# Redesigning a minibinder against a bacterial SRPBCC family protein

The target is a bacterial SRPBCC family protein with this sequence: MHIETDKVTVNKPAEEIFDYLADMNNFEQLLQNDKIEKVNTTADTCEFTIKGMAKIGLKTVERNRPEEIKIESFGKVPFNFEMNIHVKPAGDNTCEAYLTFDGKINPFMKMMVEKPMTNFLNMLAHKLAEIHNN

The starting minibinder is: DIKVEMAFALLEYLRELKKELKKAEGEDVEKVESKIRAVVFPILIHINFEPDVSEETKRRMRRILESILS

Computed backbone of the complex, before any changes:
Amino acid sequence: MHIETDKVTVNKPAEEIFDYLADMNNFEQLLQNDKIEKVNTTADTCEFTIKGMAKIGLKTVERNRPEEIKIESFGKVPFNFEMNIHVKPAGDNTCEAYLTFDGKINPFMKMMVEKPMTNFLNMLAHKLAEIHNN
Amino acid sequence: DIKVEMAFALLEYLRELKKELKKAEGEDVEKVESKIRAVVFPILIHINFEPDVSEETKRRMRRILESILS
Repeated sequence: MHIETDKVTVNKPAEEIFDYLADMNNFEQLLQNDKIEKVNTTADTCEFTIKGMAKIGLKTVERNRPEEIKIESFGKVPFNFEMNIHVKPAGDNTCEAYLTFDGKINPFMKMMVEKPMTNFLNMLAHKLAEIHNN
Repeated sequence: DIKVEMAFALLEYLRELKKELKKAEGEDVEKVESKIRAVVFPILIHINFEPDVSEETKRRMRRILESILS
């Protein structure tokens, strides 16, 4: 299952947004949502619970400043996945950001999961723009 | 709606996995718990983030899920 979010315009330089996302402690702010609980972060990891006991672990495995952060699932996750953050300069004080997600899930579960998961990931991308475009 | 029907079918399968967990011993406990996580996740993603399903239907699914997991 492959997902790309909306591309969001952020009124900050690509390097600033990359550095914000490269510190996973900042994911706590991105995950402020009434459906997300028990957020626990370090510089390299983020763990959280989807309401109703779905625990998710994320860890940063590569930082290719300023354009790409590679993230992998870890812990007792329902299936293994990769999540990449993409940041592209769009001017001196502007960048474009989006998320990609790649997960191994059977075709029947994909039918049920793809749309709501795309909705969730798009909420994260738009939250990034909300935070920085005050 | 086929996605709603699939969600309810997964809830019924989860009931069977919970029964299987009660019988499991030793290393089989983690095998069954792994299956439970793989079934619970799509149900919860649907309940929490599916935009095209009514809140009434989501509340019904959540009540059933909580009953099974209790």

All structures and effects on binding described here are predicted by computation rather than measured in experiments.

## N48Q+R62Q

The variant N48Q+R62Q ranks about level with the starting design, which remains the template for further changes. In binder helix 2, Gln48 preserves the amide chemistry of Asn48, touching target Lys35 and hydrogen bonding to the backbone of target Lys51. In helix 3, Gln62 gives up only a marginal contact with that same Lys51.

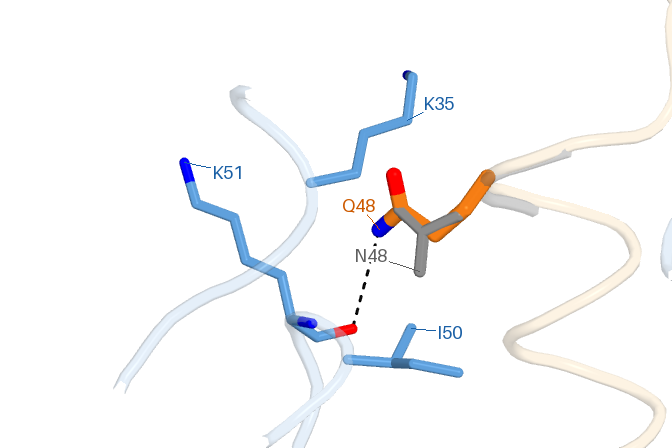
N48Q is shown with the old side chain in gray, the new one in orange, and target Lys35, Ile50 and Lys51 in blue. Dashes in these pictures mark polar contacts in a single prediction; the text counts only contacts that most of the models share.

## P42A+R62M

P42A+R62M ranks better and becomes the template. Binder Met62 lies against target Lys51 and Met53, where arginine only grazed the lysine. Ala42 has less contact than proline had with target Met109 and Met112, but binder Val39, Phe41 and Ile45 gain hydrophobic partners. Removing a proline may relax helix 2, and methionine suits a nonpolar neighbor, but the two contributions cannot be separated.

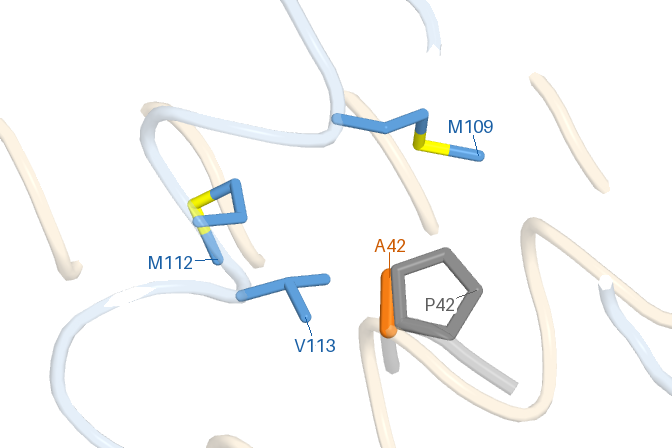
P42A is shown beside target Met109, Met112 and Val113.

## L44M

L44M is predicted to weaken binding greatly and is dropped. Leu44, in binder helix 2, rests on target Met53 and Ala54; methionine shifts to Gly52 and Met53. Binder Phe41 also loses target Ile50 and Ile56. Since both side chains are hydrophobic, leucine's branched shape probably matters.

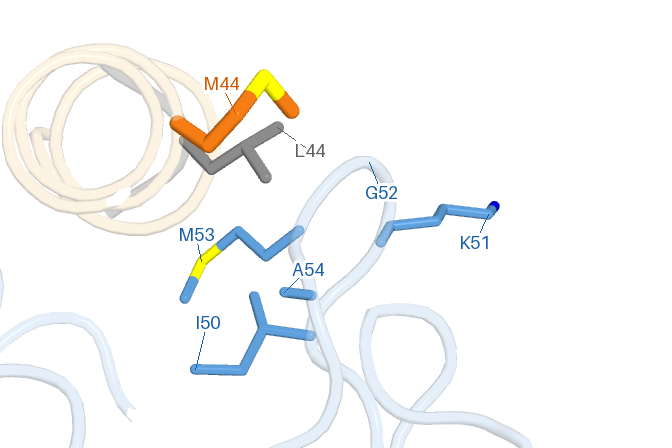
L44M is shown along the target segment from Ile50 to Ala54.

## I45P+E50D

I45P+E50D ranks far worse, so the template stands. Binder Ile45 ordinarily meets target Val113, Pro116 and Met117, while loop residue Glu50 forms a salt bridge with target Lys115. The variant cannot be placed reliably on the target, so its contacts are unknown. Proline plausibly distorts helix 2, although the shorter acid could also contribute.

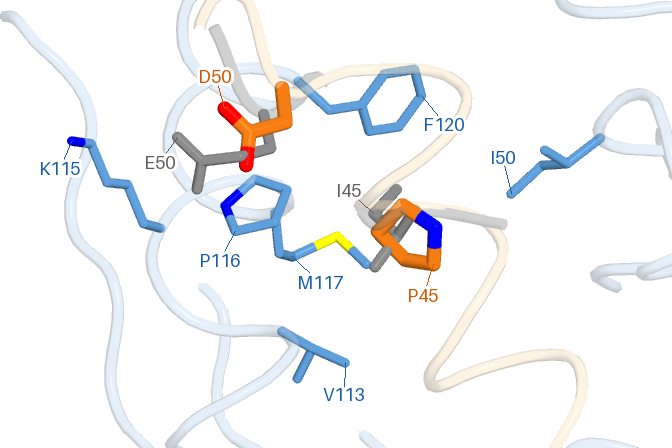
I45P+E50D is shown with target Val113, Lys115, Pro116 and Met117.

## K3W+A42V

K3W+A42V ranks worse and is set aside. In binder helix 1, Trp3 reaches target Met112 and removes a positive charge near target Lys115. Val42 engages target Met112 and Val113 more fully than alanine, but binder Leu10 loses target Met109. The added bulk may disturb how the helices settle.

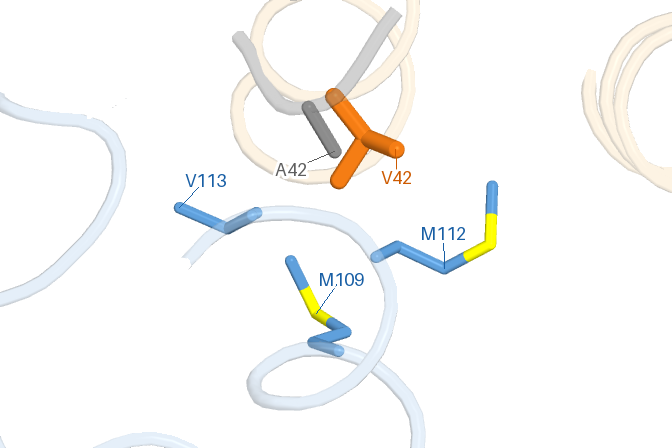
A42V is shown against target Met109, Met112 and Val113.

## K3E

K3E leaves predicted binding essentially unchanged and is not kept. Glutamate removes the like-charge pairing between binder Lys3 and target Lys115, yet only brushes Lys115 and Met112 on the target, forming no salt bridge. The position may be too peripheral for its charge to matter much.

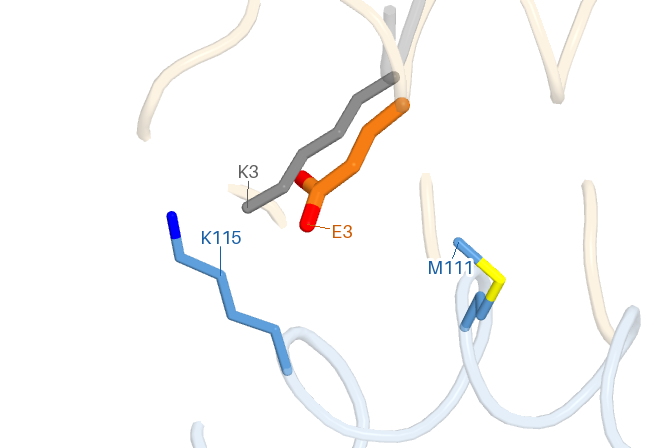
K3E is shown near target Met111 and Lys115.

## M6L+V39M

Predicted binding weakens with M6L+V39M, and neither change is retained. Met6 in binder helix 1 spans target Phe108, Met111 and Met112, whereas the shorter leucine reaches only Met112. In helix 2, Met39 fails to keep valine's contact with target Met109, which binder Leu10 also loses. Thinner coverage of this hydrophobic patch is a likely cause.

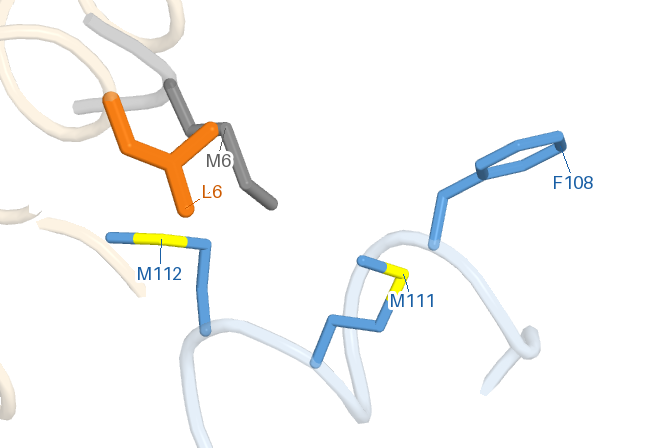
M6L is shown facing target Phe108, Met111 and Met112.

## I45Y

I45Y ranks far below the template and is discarded. No dependable binding arrangement emerges for the variant. Binder Ile45 fits among target Val113, Pro116 and Met117, a nonpolar site that probably cannot accept a large ring bearing a hydroxyl. Together with the proline variant, this suggests a need for an aliphatic side chain that preserves the helix.

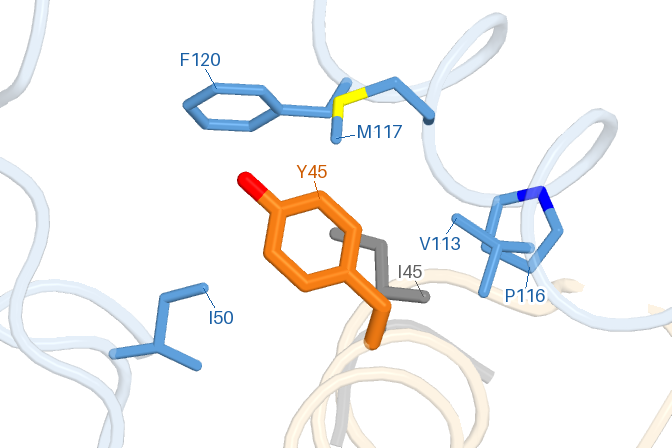
I45Y is shown among target Val113, Pro116, Met117 and Phe120.

## L10F

With L10F the ranking holds steady, and the template keeps leucine. Either side chain in binder helix 1 touches target Phe108, Met109 and Met112. The ring finds no new partner, and contacts elsewhere are both gained and lost, so this site appears tolerant of extra hydrophobic bulk.

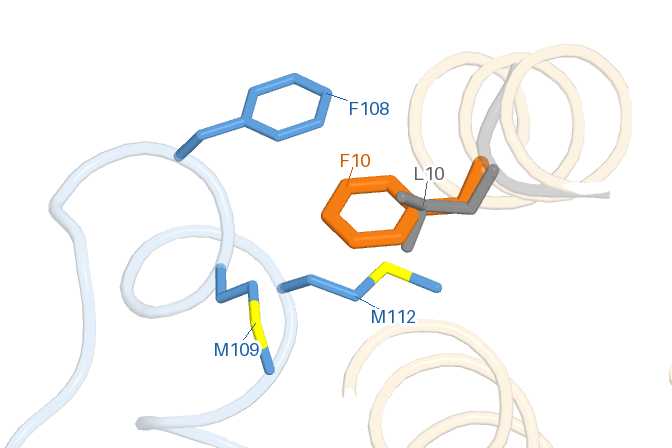
L10F is shown beside target Phe108, Met109 and Met112.

## P51D

P51D is predicted to strengthen binding and joins the template. Pro51, in the loop after binder helix 2, only skims target Asn119. Aspartate instead forms a salt bridge with target Lys115, adding to the binder's acidic Glu50 and Asp52. Charge pairing probably helps, as may the hydrogen bond that binder Asn48 regains to the backbone of target Lys51.

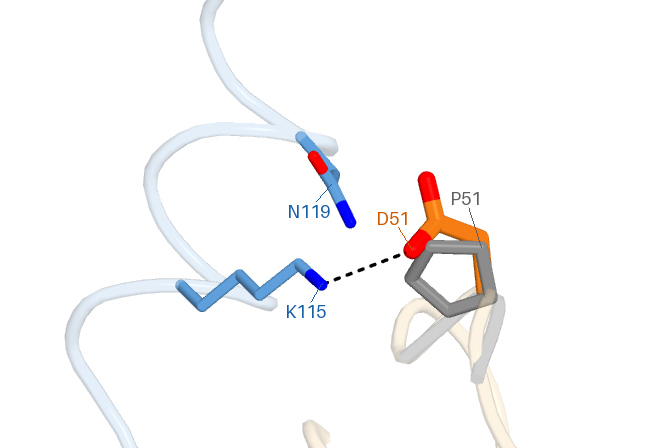
P51D is shown with target Lys115 and Asn119.

## A38E

A38E ranks better and is carried forward. Ala38 in binder helix 2 scarcely reaches target Pro78 and Met109. Glutamate extends along target Ile105, Asn106 and Met109 and hydrogen bonds to the Asn106 backbone. It forms no salt bridge, so the benefit may come from filling space that alanine leaves open.

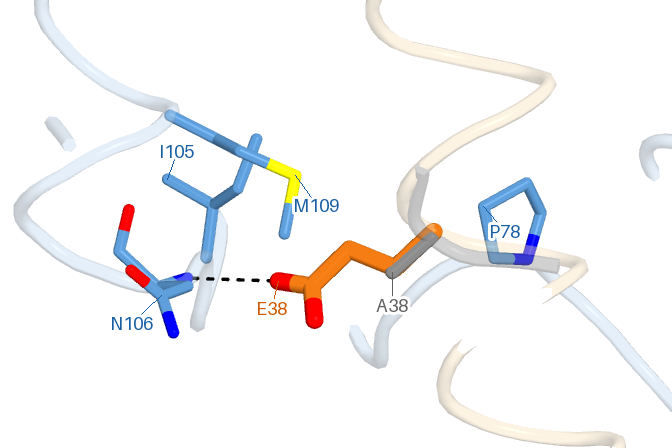
A38E is shown near target Pro78, Ile105, Asn106 and Met109.

## K3H+D51P

K3H+D51P ranks worse, leaving the template unchanged. Binder His3, like lysine, makes only glancing contacts with target Met111 and Met112. Restoring Pro51 removes a salt bridge to target Lys115. That reversal is the likelier cause, because P51D alone improves the ranking.

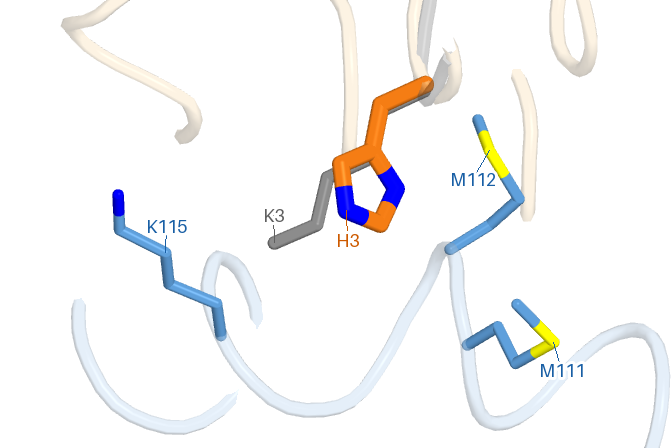
K3H is shown beside target Met111, Met112 and Lys115.

## D52N

D52N makes no appreciable difference to predicted binding, and aspartate stays. The neutral amide loses the salt bridge to target Lys115, as does binder Glu50, while binder Asp51 gains a hydrogen bond to target Asn119. The loop apparently does not need all its acids paired with one lysine.

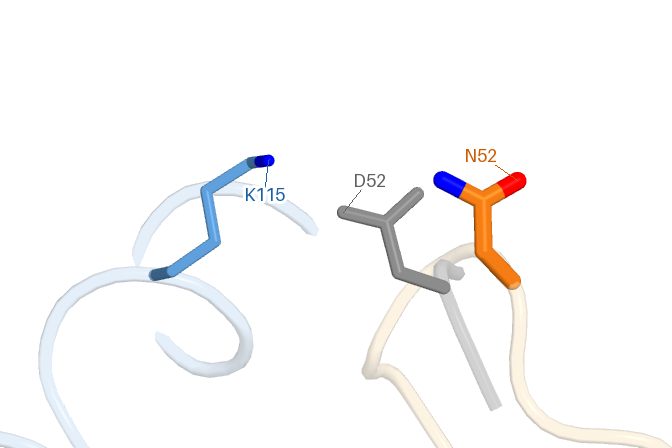
D52N is shown with target Lys115.

## F49Q+D52T

A large loss of binding is predicted for F49Q+D52T, which is dropped. Phe49, at the end of binder helix 2, contacts target Lys35, Pro116, Phe120 and Met123, and its backbone hydrogen bonds to target Asn119. Glutamine keeps only Pro116. Binder Thr52 loses target Lys115, and binder Phe41 slips off target Ile50 and Ile56. Since D52N is tolerated, the missing ring is the stronger suspect, though threonine is not tested alone.

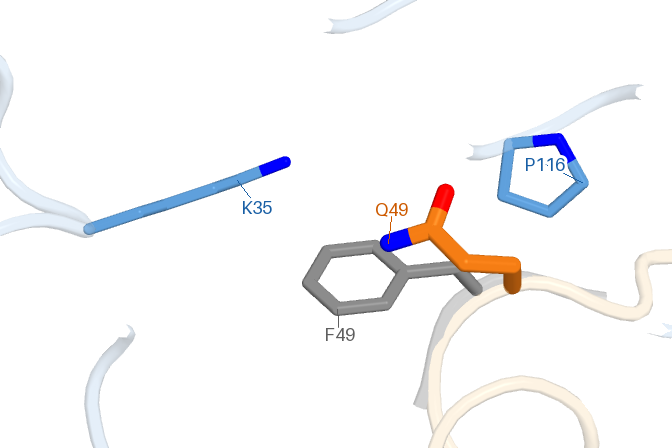
F49Q is shown with target Lys35 and Pro116, with the old binder overlaid on the new pose.

## H46F+N48L

H46F+N48L ranks better and becomes the template. Both changes in binder helix 2 keep the same partners: target Met112 for position 46, and target Lys35 and Lys51 for position 48. Nonpolar side chains may better suit methionine and the hydrocarbon stems of the lysines. Binder Val40 also gains target Met53, and binder Phe41 gains target Met117. Neither change can be credited alone.

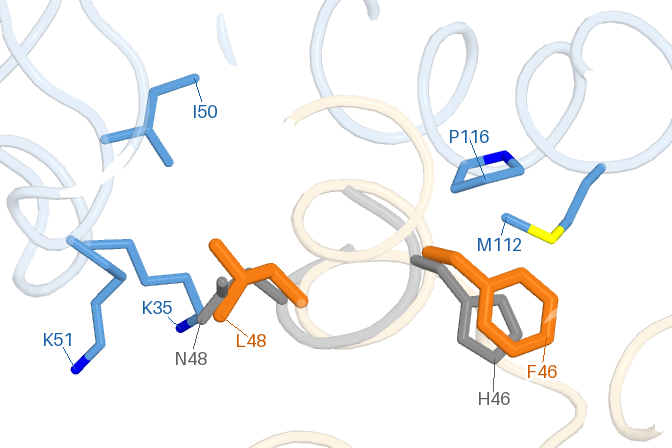
H46F+N48L is shown with target Lys35, Lys51 and Met112.

## L44Y+L48F

L44Y+L48F is expected to weaken binding and is not adopted. Binder Phe48 adds target Ile50 to leucine's contacts, but Tyr44 trades target Ile50 and Lys51 for Gly52 while keeping Met53. Binder Phe41 loses target Ile56 and Met117. The resemblance to L44M suggests that replacing Leu44 unsettles this neighboring ring, although Phe48 may share responsibility.

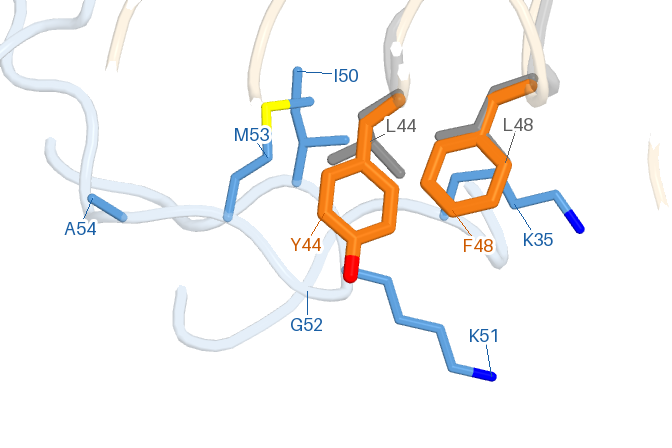
L44Y+L48F is shown beside target Lys35 and the segment from Ile50 to Ala54.

## K31E+E38P

K31E+E38P ranks about the same, so the template is retained. Position 31 in binder helix 2 has no lasting target contact with either side chain. Pro38 loses target Ile105 and the hydrogen bond to Asn106, but keeps Met109 and gains Pro78. That bond therefore seems replaceable by nonpolar contact, unless Glu31 compensates indirectly.

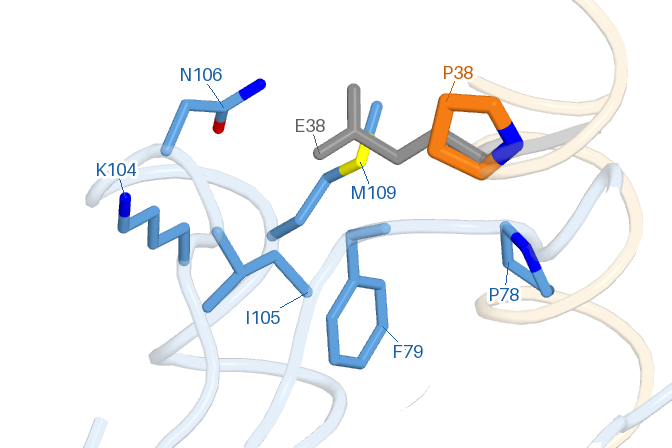
E38P is shown among target Pro78, Ile105, Asn106 and Met109.

## F46R+F49N

F46R+F49N ranks far worse and is discarded. Binder Arg46 still touches target Met112 and adds a hydrogen bond to its backbone. Asn49 keeps target Pro116, Phe120 and the backbone bond to Asn119, but loses Lys35 and Met123. Elsewhere, binder Phe41 loses target Ile56, and binder Glu38 loses its hydrogen bond. A polar residue at 49 again accompanies a large decline, though placing arginine against a hydrophobic surface may also be costly.

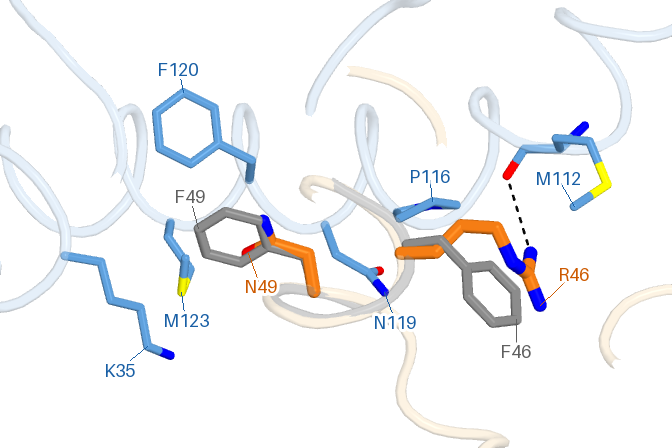
F46R+F49N is shown with target Lys35, Met112, Pro116, Phe120 and Met123.

## A38E+P42A+H46F+N48L+P51D+R62M

The best design combines these six changes, ranks far better than the start, and has a confidently predicted interface. Its sequence is: DIKVEMAFALLEYLRELKKELKKAEGEDVEKVESKIREVVFAILIFILFEDDVSEETKRRMMRILESILS

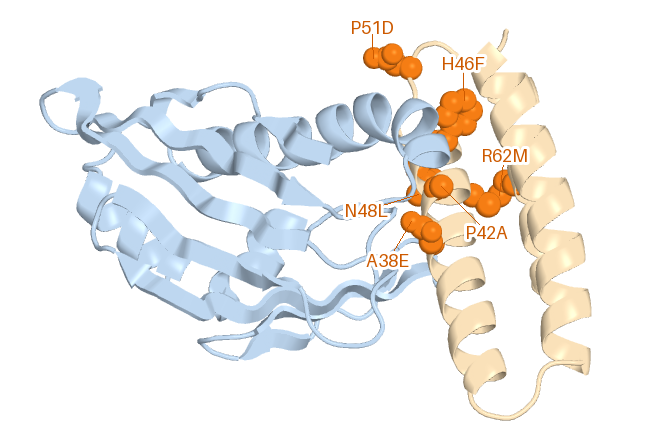
The whole final complex shows the target in pale blue, the binder in pale orange, and the changed side chains as orange spheres.

## What the target wants from a binder

The predictions favor a closely fitted hydrophobic face on binder helix 2. Leu44 meets the target around Met53, Ile45 sits against target Val113, Pro116 and Met117, and aromatic Phe49 reaches target Phe120 and Met123. Binder Phe41 is never varied, but it loses target Ile56 in several poorer variants.

Around this core, the preferred binder has small Ala42 with nonpolar Met62, and Phe46 with Leu48, each supported only as a pair. Position 38 benefits from fuller contact than alanine provides. In helix 1, Met6 and either leucine or phenylalanine at 10 cover the target's methionine-rich patch. In the binder loop, Asp51 is favored opposite target Lys115, while the charge at 52 appears dispensable.

The predictions argue against methionine or tyrosine at binder position 44, proline or tyrosine at 45, and polar amides at 49, although only L44M and I45Y are tested alone. They also disfavor the pairs K3W+A42V and M6L+V39M. Overall, they favor preserving the shapes of the core side chains while improving the contacts around them.